An arginine on the first helix of the target, a bacterial EcoEI R protein C-terminal domain-containing protein, reaches toward acidic, polar and aromatic side chains of a designed nanobody. All structures here are predicted, and the binding outcomes are computed from them, not measured.

Target sequence: MPVRSNPARARARLEELLKGIAALRGSGPNPFDYDLWENRAREVLEAMYGPDSPEFARYAEAVLKRGRLPGVRGLEENMTLNIHGPWGILARLDRAETVLRQLLAELPSA

Starting nanobody, numbered sequentially along the chain: QVQLVESGGGLVQSGDSLRLSCTASGRTSGIDFMGWYRQAPGKRRELVADITRKGSTLYADSVKGRFTISRDNTKDTVYLQMNSLKPEDTAVYYCNADDFRARKQYWGKGTQVTVSS

Here is the predicted structure of the unmutated complex.
């Protein structure tokens, strides 16, 4: 994995996203708050790694917003995500947390 | 290359406000993050706040609720509004810009902020 230009910033941003997951679990996640968190996570990770990076691809796979839903292509803003199940909010948060912790562990030591 | 110029530092009283500015010039199109670090005498440089091009912010716990970072992409300028200043905020404040794709970051020369009790 190539070394990023600012590992301390990368660490701080990854840790902040992980705190957001913990907060969502603690408050009982709903689709609106999940979407706010996921949009922020996507924007930050794209800025850090680039849209074509393997790091961003791992995150995108974990949250499965497009193309991974079983054949469903409706307007995404009109769809309500379930809390449970393999494509529900909790499962998405579990997979995202795994990826974020892997990315954090892959950063060089200060 | 990119040059960063800070302004707005000074000597103020506890409880006062200051606004720092930092303008980037040169080849700025690749800069993803801009932000502020500070270094007090005898301490390591620490992140105070940063902001992405799209406006996503991060703050150190010690400044949350008192400091606000903002960015004007048309001027390549980042601002730090510092309210309710405390003596422990005394430091040299450095502007930082980060171009992750070029694997480069840039630093300003710093501006002194001194908060007397």
């Amino acid at each position: 994995m190539p070394v990023r230009s600012n590992p301390a910033r990368a660490r701080a941003r990854l840790e902040e996203l992980l705190k957001g997951i913990a907060a969502l679990r603690g408050s009982g996640p709903n689709p609106f708050d999940y979407d706010l968190w996921e949009n922020r996570a996507r924007e930050v990770l794209e800025a850090m790694y680039g849209p074509d990076s393997p790091e961003f691809a791992r995150y995108a796979e974990a949250v499965l917003k497009r193309g991974r839903l079983p054949g469903v292509r409706g307007l995404e803003e009109n769809m309500t995500l379930n809390i449970h199940g393999p494509w529900g909010i909790l499962a998405r948060l579990d997979r995202a947390e795994t990826v974020l912790r892997q990315l954090l562990a892959e950063l060089p030591s200060a | 290359q990119v040059q960063l110029v800070e302004s707005g530092g000074g000597l103020v009283q506890s409880g006062d406000s200051l606004r720092l500015s930092c303008t980037a010039s040169g080849r700025t199109s690749g800069i993803d993050f801009m932000g502020w670090y500070r270094q007090a005498p005898g301490k390591r440089r620490e992140l105070v706040a940063d902001i992405t091009r799209k406006g996503s912010t991060l703050y150190a716990d010690s400044v949350k609720g008192r400091f606000t970072i903002s960015r004007d992409n048309t001027k390549d300028t980042v601002y730090l509004q510092m309210n309710s200043l405390k003596p422990e905020d005394t430091a040299v404040y450095y502007c930082n810009a980060d171009d992750f794709r070029a694997r480069k970051q840039y630093w300003g020369k710093g501006t002194q902020v001194t908060v007397s009790s």

That arginine, R9, forms salt bridges with binder D50 and D98. Around it lie the target's N-terminal residues, R13 on the same helix, and a helical stretch carrying R40 to Y49. Each design makes substitutions in the reference, the best binder so far, which is initially the starting nanobody.

## Design 1: positions 98 and 100

In CDR3, D to S at position 98 accompanies F to L at position 100. D98 pairs with target R9 and hydrogen-bonds to S5, while F100 rests on target M48. The substitutions are expected to weaken binding greatly. No reliable complex emerges, plausibly because serine cannot balance the arginine's charge, although either change could contribute.

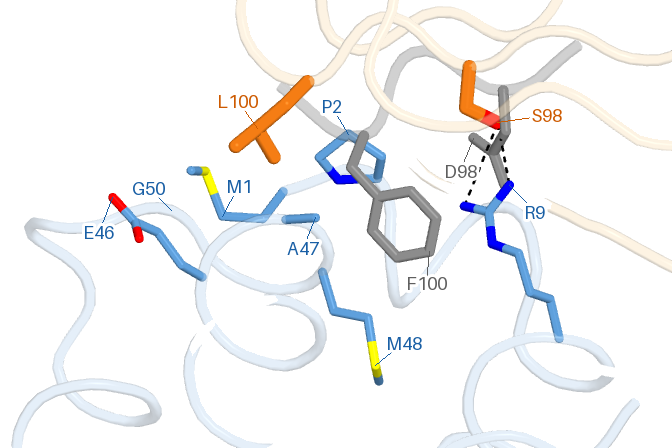
D to S at position 98 and F to L at position 100 near target R9 and M48, with old side chains gray, new ones orange and target residues blue. Only one of the repeated predictions is pictured each time, with dashes for its possible hydrogen bonds; the text follows the consensus of the predictions, so the two can differ.

## Design 2: position 98

D to L at position 98 changes only the partner of target S5 and R9. Our model estimates that this sharply diminishes binding. The binder's placement becomes uncertain, suggesting that a hydrocarbon of similar size cannot stand in for the carboxylate.

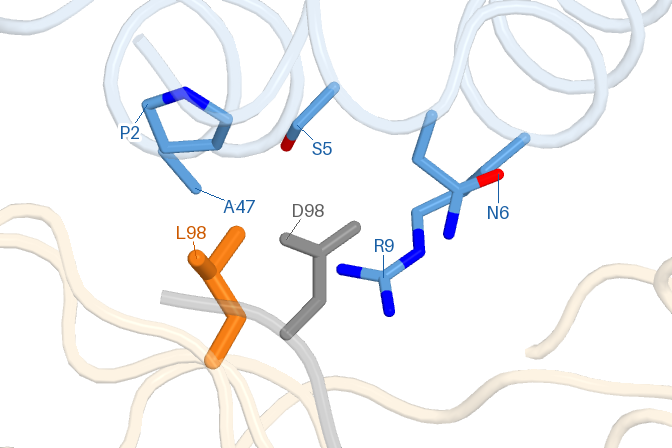
D to L at position 98 beside target S5, N6 and R9.

## Design 3: positions 50 and 54

CDR2 receives D to S at position 50 and K to R at position 54. D50 bridges target R9 and R13, and K54 lies against target E43. Under these substitutions, the interface is predicted to become much weaker. No dependable pose results. Losing the salt bridges is the likelier cause, since position 54 keeps its charge.

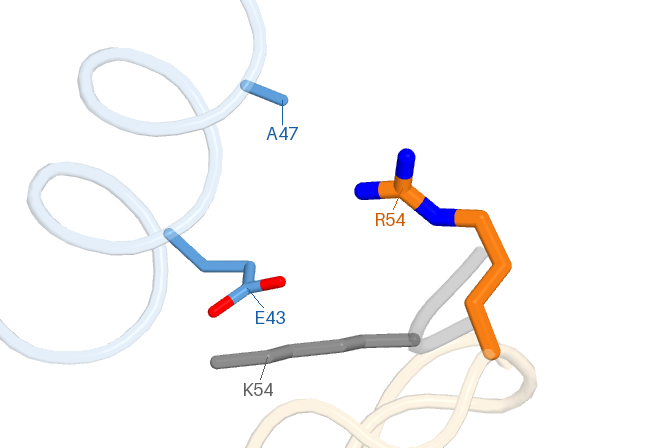
K to R at position 54 near target E43 and A47.

## Design 4: position 96

N to L at position 96 replaces a CDR3 amide that hydrogen-bonds to target R9. With leucine in place, the modelled binder falls far short of the reference. L96 touches R9 but cannot accept its hydrogen bond, and binder Q105 loses its bonds to target S5 and N6. The arginine seems to need a polar neighbour here.

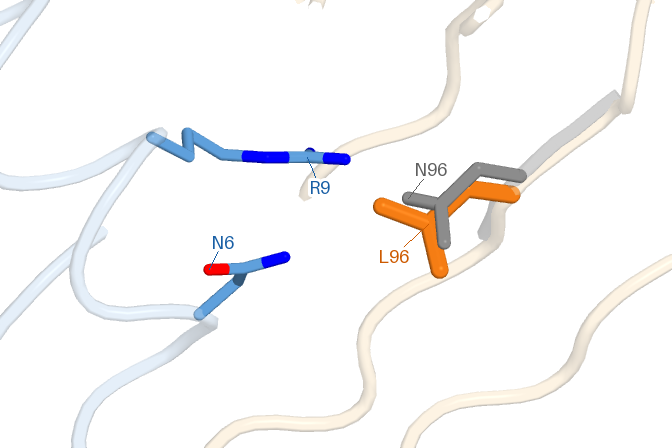
N to L at position 96 beside target N6 and R9.

## Design 5: positions 33 and 96

F to Y at position 33 joins N to F at position 96. F33, in CDR1, sits against target R9, R13, A47 and M48, and N96 bonds to R9. The pair is expected to weaken binding severely. The complex is poorly defined, perhaps because both larger side chains crowd the arginine.

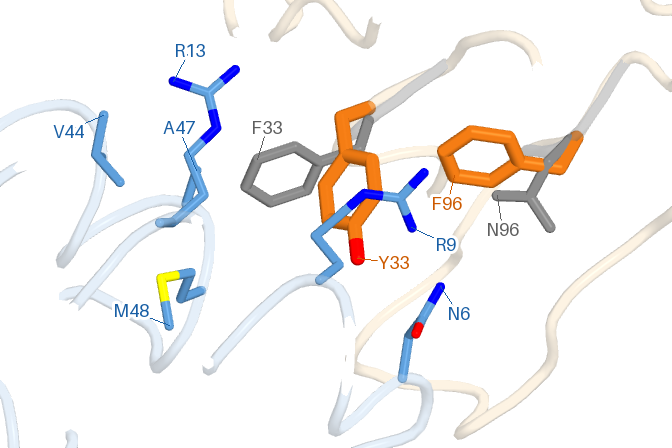
F to Y at position 33 and N to F at position 96, overlaid on the reference pose near target R9, R13 and M48.

## Design 6: positions 103 and 105

This design makes R to G at position 103 and Q to E at position 105. R103 touches target P2 near the like-charged R4, while Q105 bonds to target N6 and the S5 backbone. Our model estimates essentially unchanged binding, so the reference stays. G103 only grazes target V3 and S5, and E105 keeps the N6 bond. Relief of repulsion may offset the lost contacts.

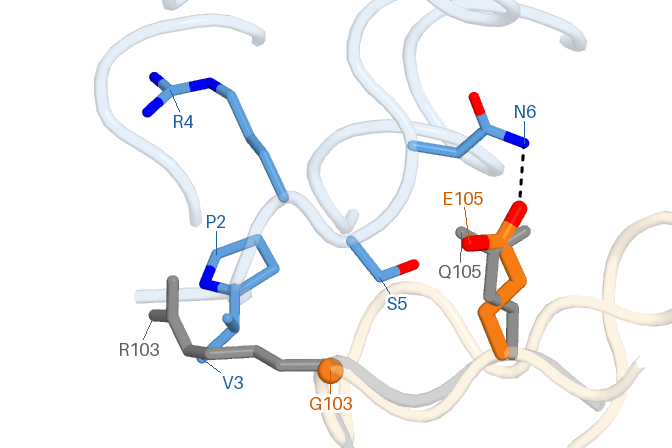
R to G at position 103 and Q to E at position 105 along target P2 to N6.

## Design 7: positions 54 and 98

K to R at position 54, next to target E43, comes with D to F at position 98, the partner of target S5 and R9. Under these changes, the predicted interface becomes weaker. R54 still touches E43, and F98 trades the salt bridge for packing on target P2 and M48. That packing may explain a milder loss than in the designs with serine or leucine here.

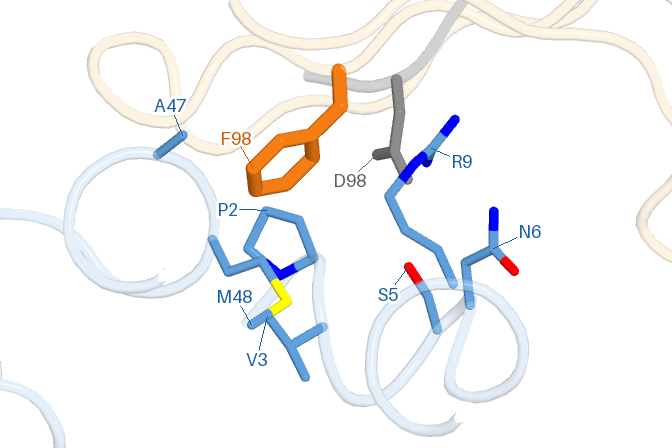
D to F at position 98 among target P2, R9 and M48.

## Design 8: position 56

S to Q at position 56 lengthens a CDR2 residue hydrogen-bonded to target R13. With glutamine in place, the binder is predicted to outbind the reference, which it now replaces. Q56 keeps the backbone bond to R13, hydrogen-bonds to target R40 and E43, and packs against R40 and V44. Its longer reach probably lets it engage both helices.

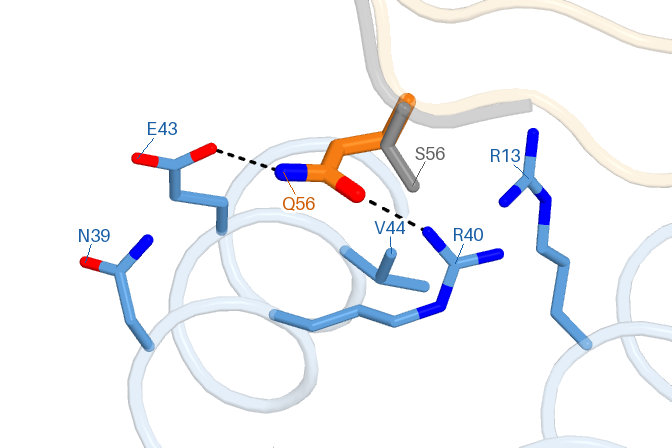
S to Q at position 56 among target R13, R40, E43 and V44.

## Design 9: positions 35 and 104

G to Y at position 35 is combined with K to V at position 104. G35 just brushes target R9, and K104 has no persistent target contact. The combination is expected to weaken binding greatly. No clear pose is found. Tyrosine may not fit so near R9, though its effect is not isolated.

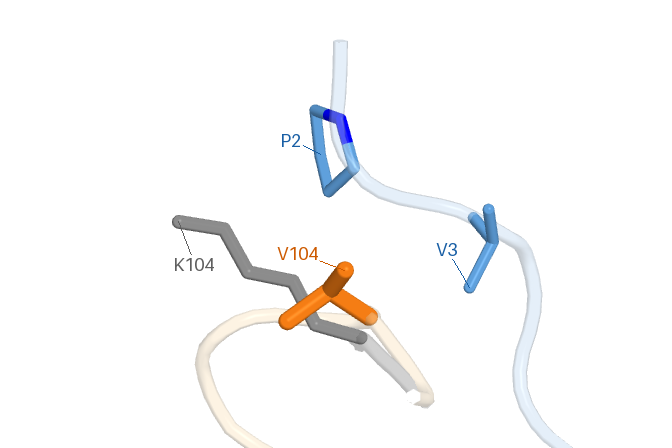
K to V at position 104, overlaid on the reference pose near target P2 and V3.

## Design 10: position 33

F to W at position 33 enlarges the ring lying against target R9, R13, A47 and M48. Our model estimates that binding falls steeply. The binder cannot be placed reliably, suggesting that the space between the helices is too tight for an indole.

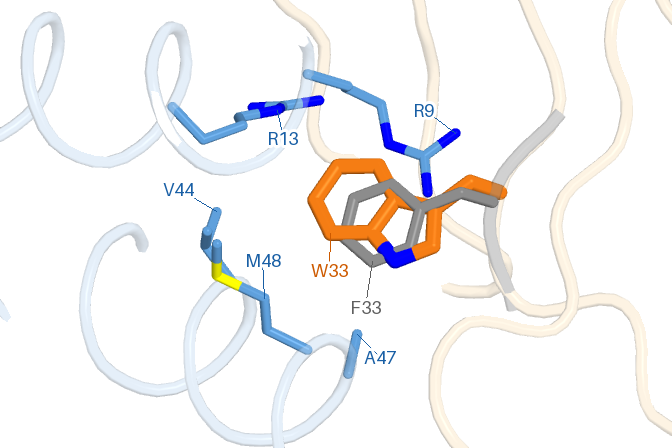
F to W at position 33 among target R9, R13, A47 and M48.

## Design 11: positions 32 and 100

D to T at position 32 accompanies F to I at position 100. In the reference, D32 touches target A47 and F100 touches target Y49. Under these substitutions, the computed interface becomes stronger, and both carry forward. T32 adds a hydrogen bond to the A47 backbone, while I100 meets target Y49 and G50. A hydroxyl donor and a compact hydrophobe may suit this helix end, but their contributions cannot be separated.

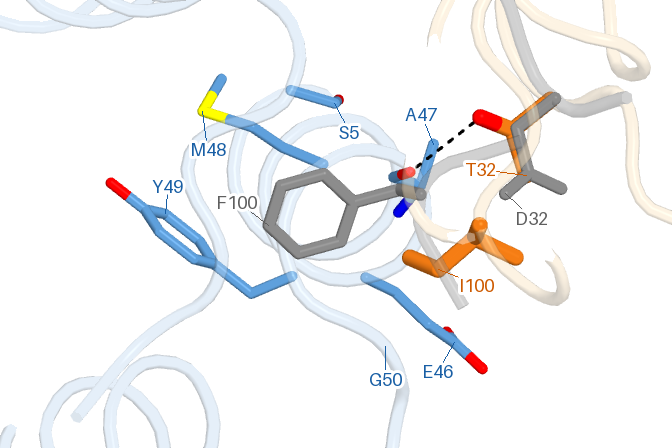
D to T at position 32 and F to I at position 100 near target A47, Y49 and G50.

## Design 12: positions 55 and 58

G to D at position 55 is paired with L to Y at position 58. G55 makes no lasting target contact, and L58 lies along target A12, R13 and E16. With both in place, the modelled binder outperforms the reference and succeeds it. Y58 covers the same residues, D55 remains without a steady partner, and binder L47 now touches target R9. These contacts do not clearly explain the gain.

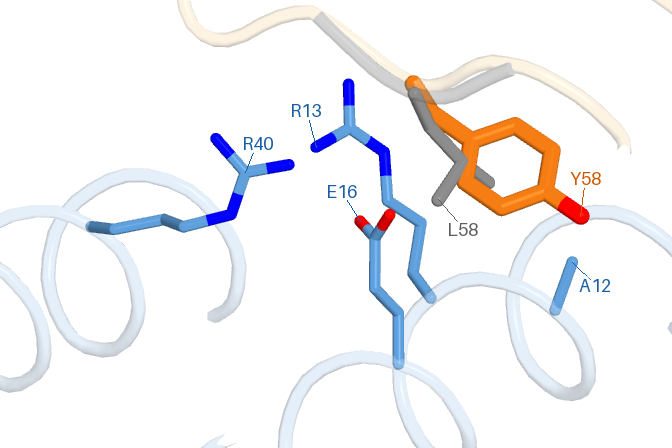
L to Y at position 58 against target A12, R13 and E16.

## Design 13: positions 50 and 105

Here D to Y at position 50 joins Q to L at position 105. D50 pairs with target R9 and R13, and Q105 now bonds to target N6 and the P2 backbone. Binding is expected to weaken drastically. No trustworthy pose remains, probably reflecting lost charge pairing and hydrogen bonds.

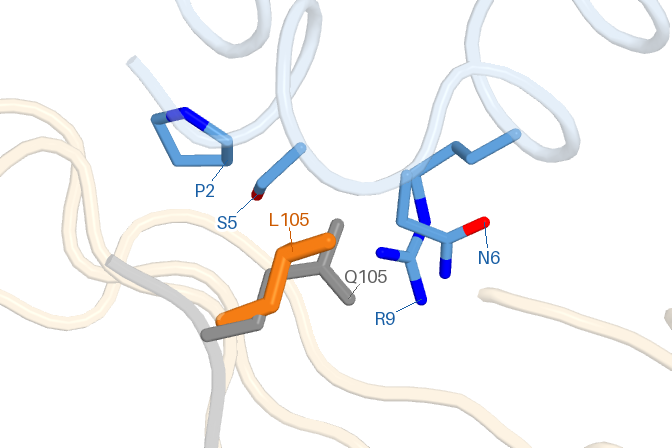
Q to L at position 105, overlaid on the reference pose near target P2 and N6.

## Design 14: position 33

F to Y at position 33, now alone, adds a hydroxyl to the ring touching target R9, A47 and M48. Our model estimates greatly diminished binding. The pose is uncertain, as with tryptophan, which fits a snug pocket with no room for extra atoms.

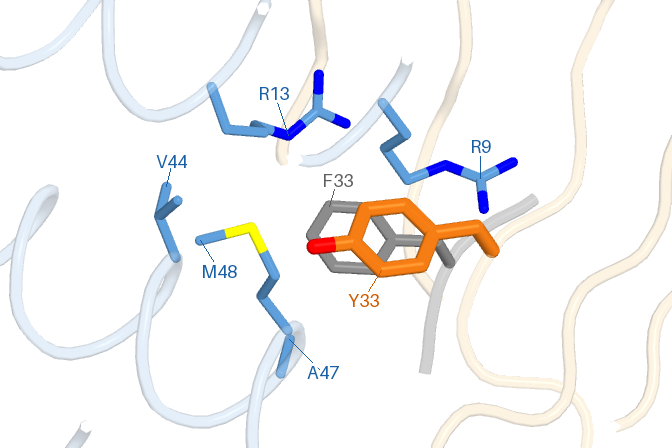
F to Y at position 33 among target R9, A47 and M48.

## Design 15: positions 50 and 58

D to T at position 50 alters the partner of target R9 and R13, and Y to W at position 58 enlarges the ring on target A12, R13 and E16. Under this pair, the predicted interface becomes far weaker. No convincing complex forms. Removing the acid could be enough to explain this, leaving tryptophan's own effect unknown.

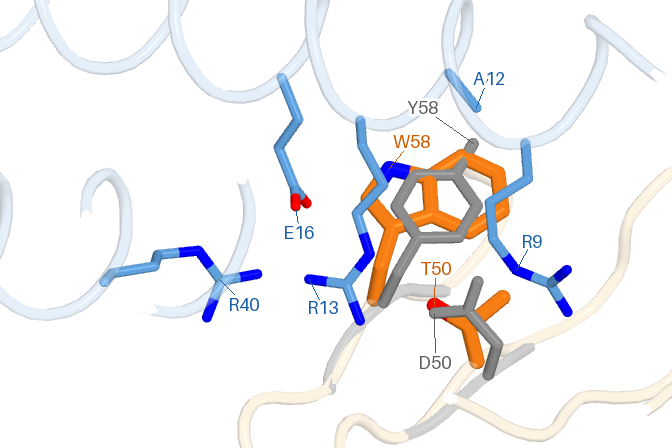
D to T at position 50 and Y to W at position 58, overlaid on the reference pose near target R9, R13 and E16.

## Design 16: positions 32 and 58

T to N at position 32 comes with Y to R at position 58. T32 bonds to the backbone of target A47, and Y58 rests on target A12, R13 and E16. With these in place, the binder is predicted to trail the reference by a wide margin. Its placement is unresolved. The new arginine may repel target R13, although asparagine could also disturb the A47 contact.

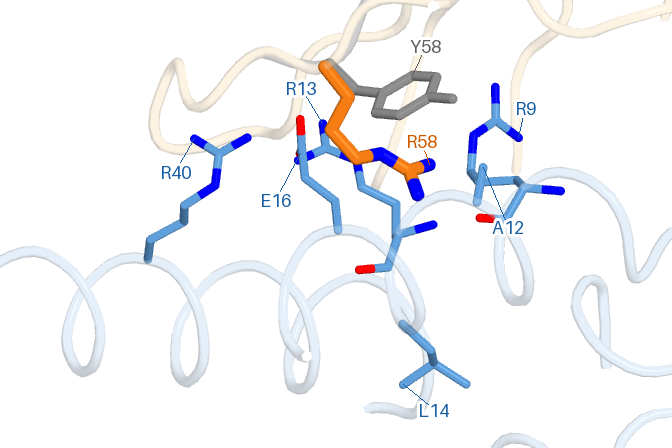
Y to R at position 58, overlaid on the reference pose near target A12, R13 and E16.

## What the predictions favor

Design 12 is the best overall and is predicted to bind far better than the starting nanobody. It carries the new residues T32, D55, Q56, Y58 and I100.

Final sequence: QVQLVESGGGLVQSGDSLRLSCTASGRTSGITFMGWYRQAPGKRRELVADITRKDQTYYADSVKGRFTISRDNTKDTVYLQMNSLKPEDTAVYYCNADDIRARKQYWGKGTQVTVSS

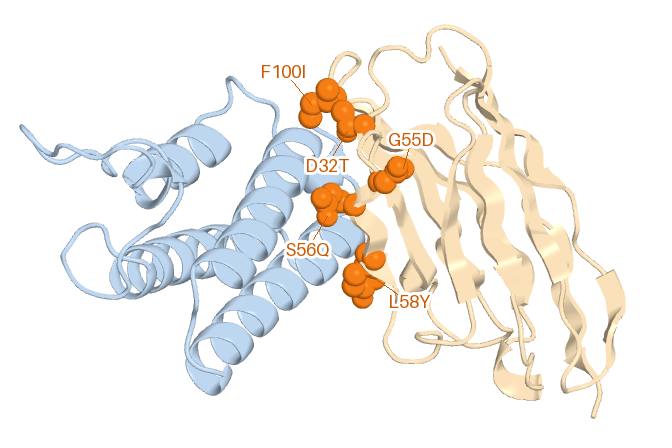
The final complex, with the target pale blue, the binder pale orange and side chains that differ from the start as orange spheres.

The predictions favor an acidic, closely fitted surface around target R9 and R13. On the binder, this means aspartates at positions 50 and 98 for salt bridges, asparagine at 96 for a hydrogen bond, and phenylalanine at 33 between the helices.

Gains lie around this core. Glutamine at position 56, reaching target R40 and E43, is the only one shown in isolation. Threonine at 32 with isoleucine at 100, and aspartate at 55 with tyrosine at 58, are favored as pairs. Positions 103 and 105 tolerate some change, at least when the bond to target N6 survives.

The predictions disfavor removing either core acid, making position 96 hydrophobic or enlarging the ring at 33. On the less certain evidence of paired substitutions, they also argue against bulk at position 35 and positive charge at 58.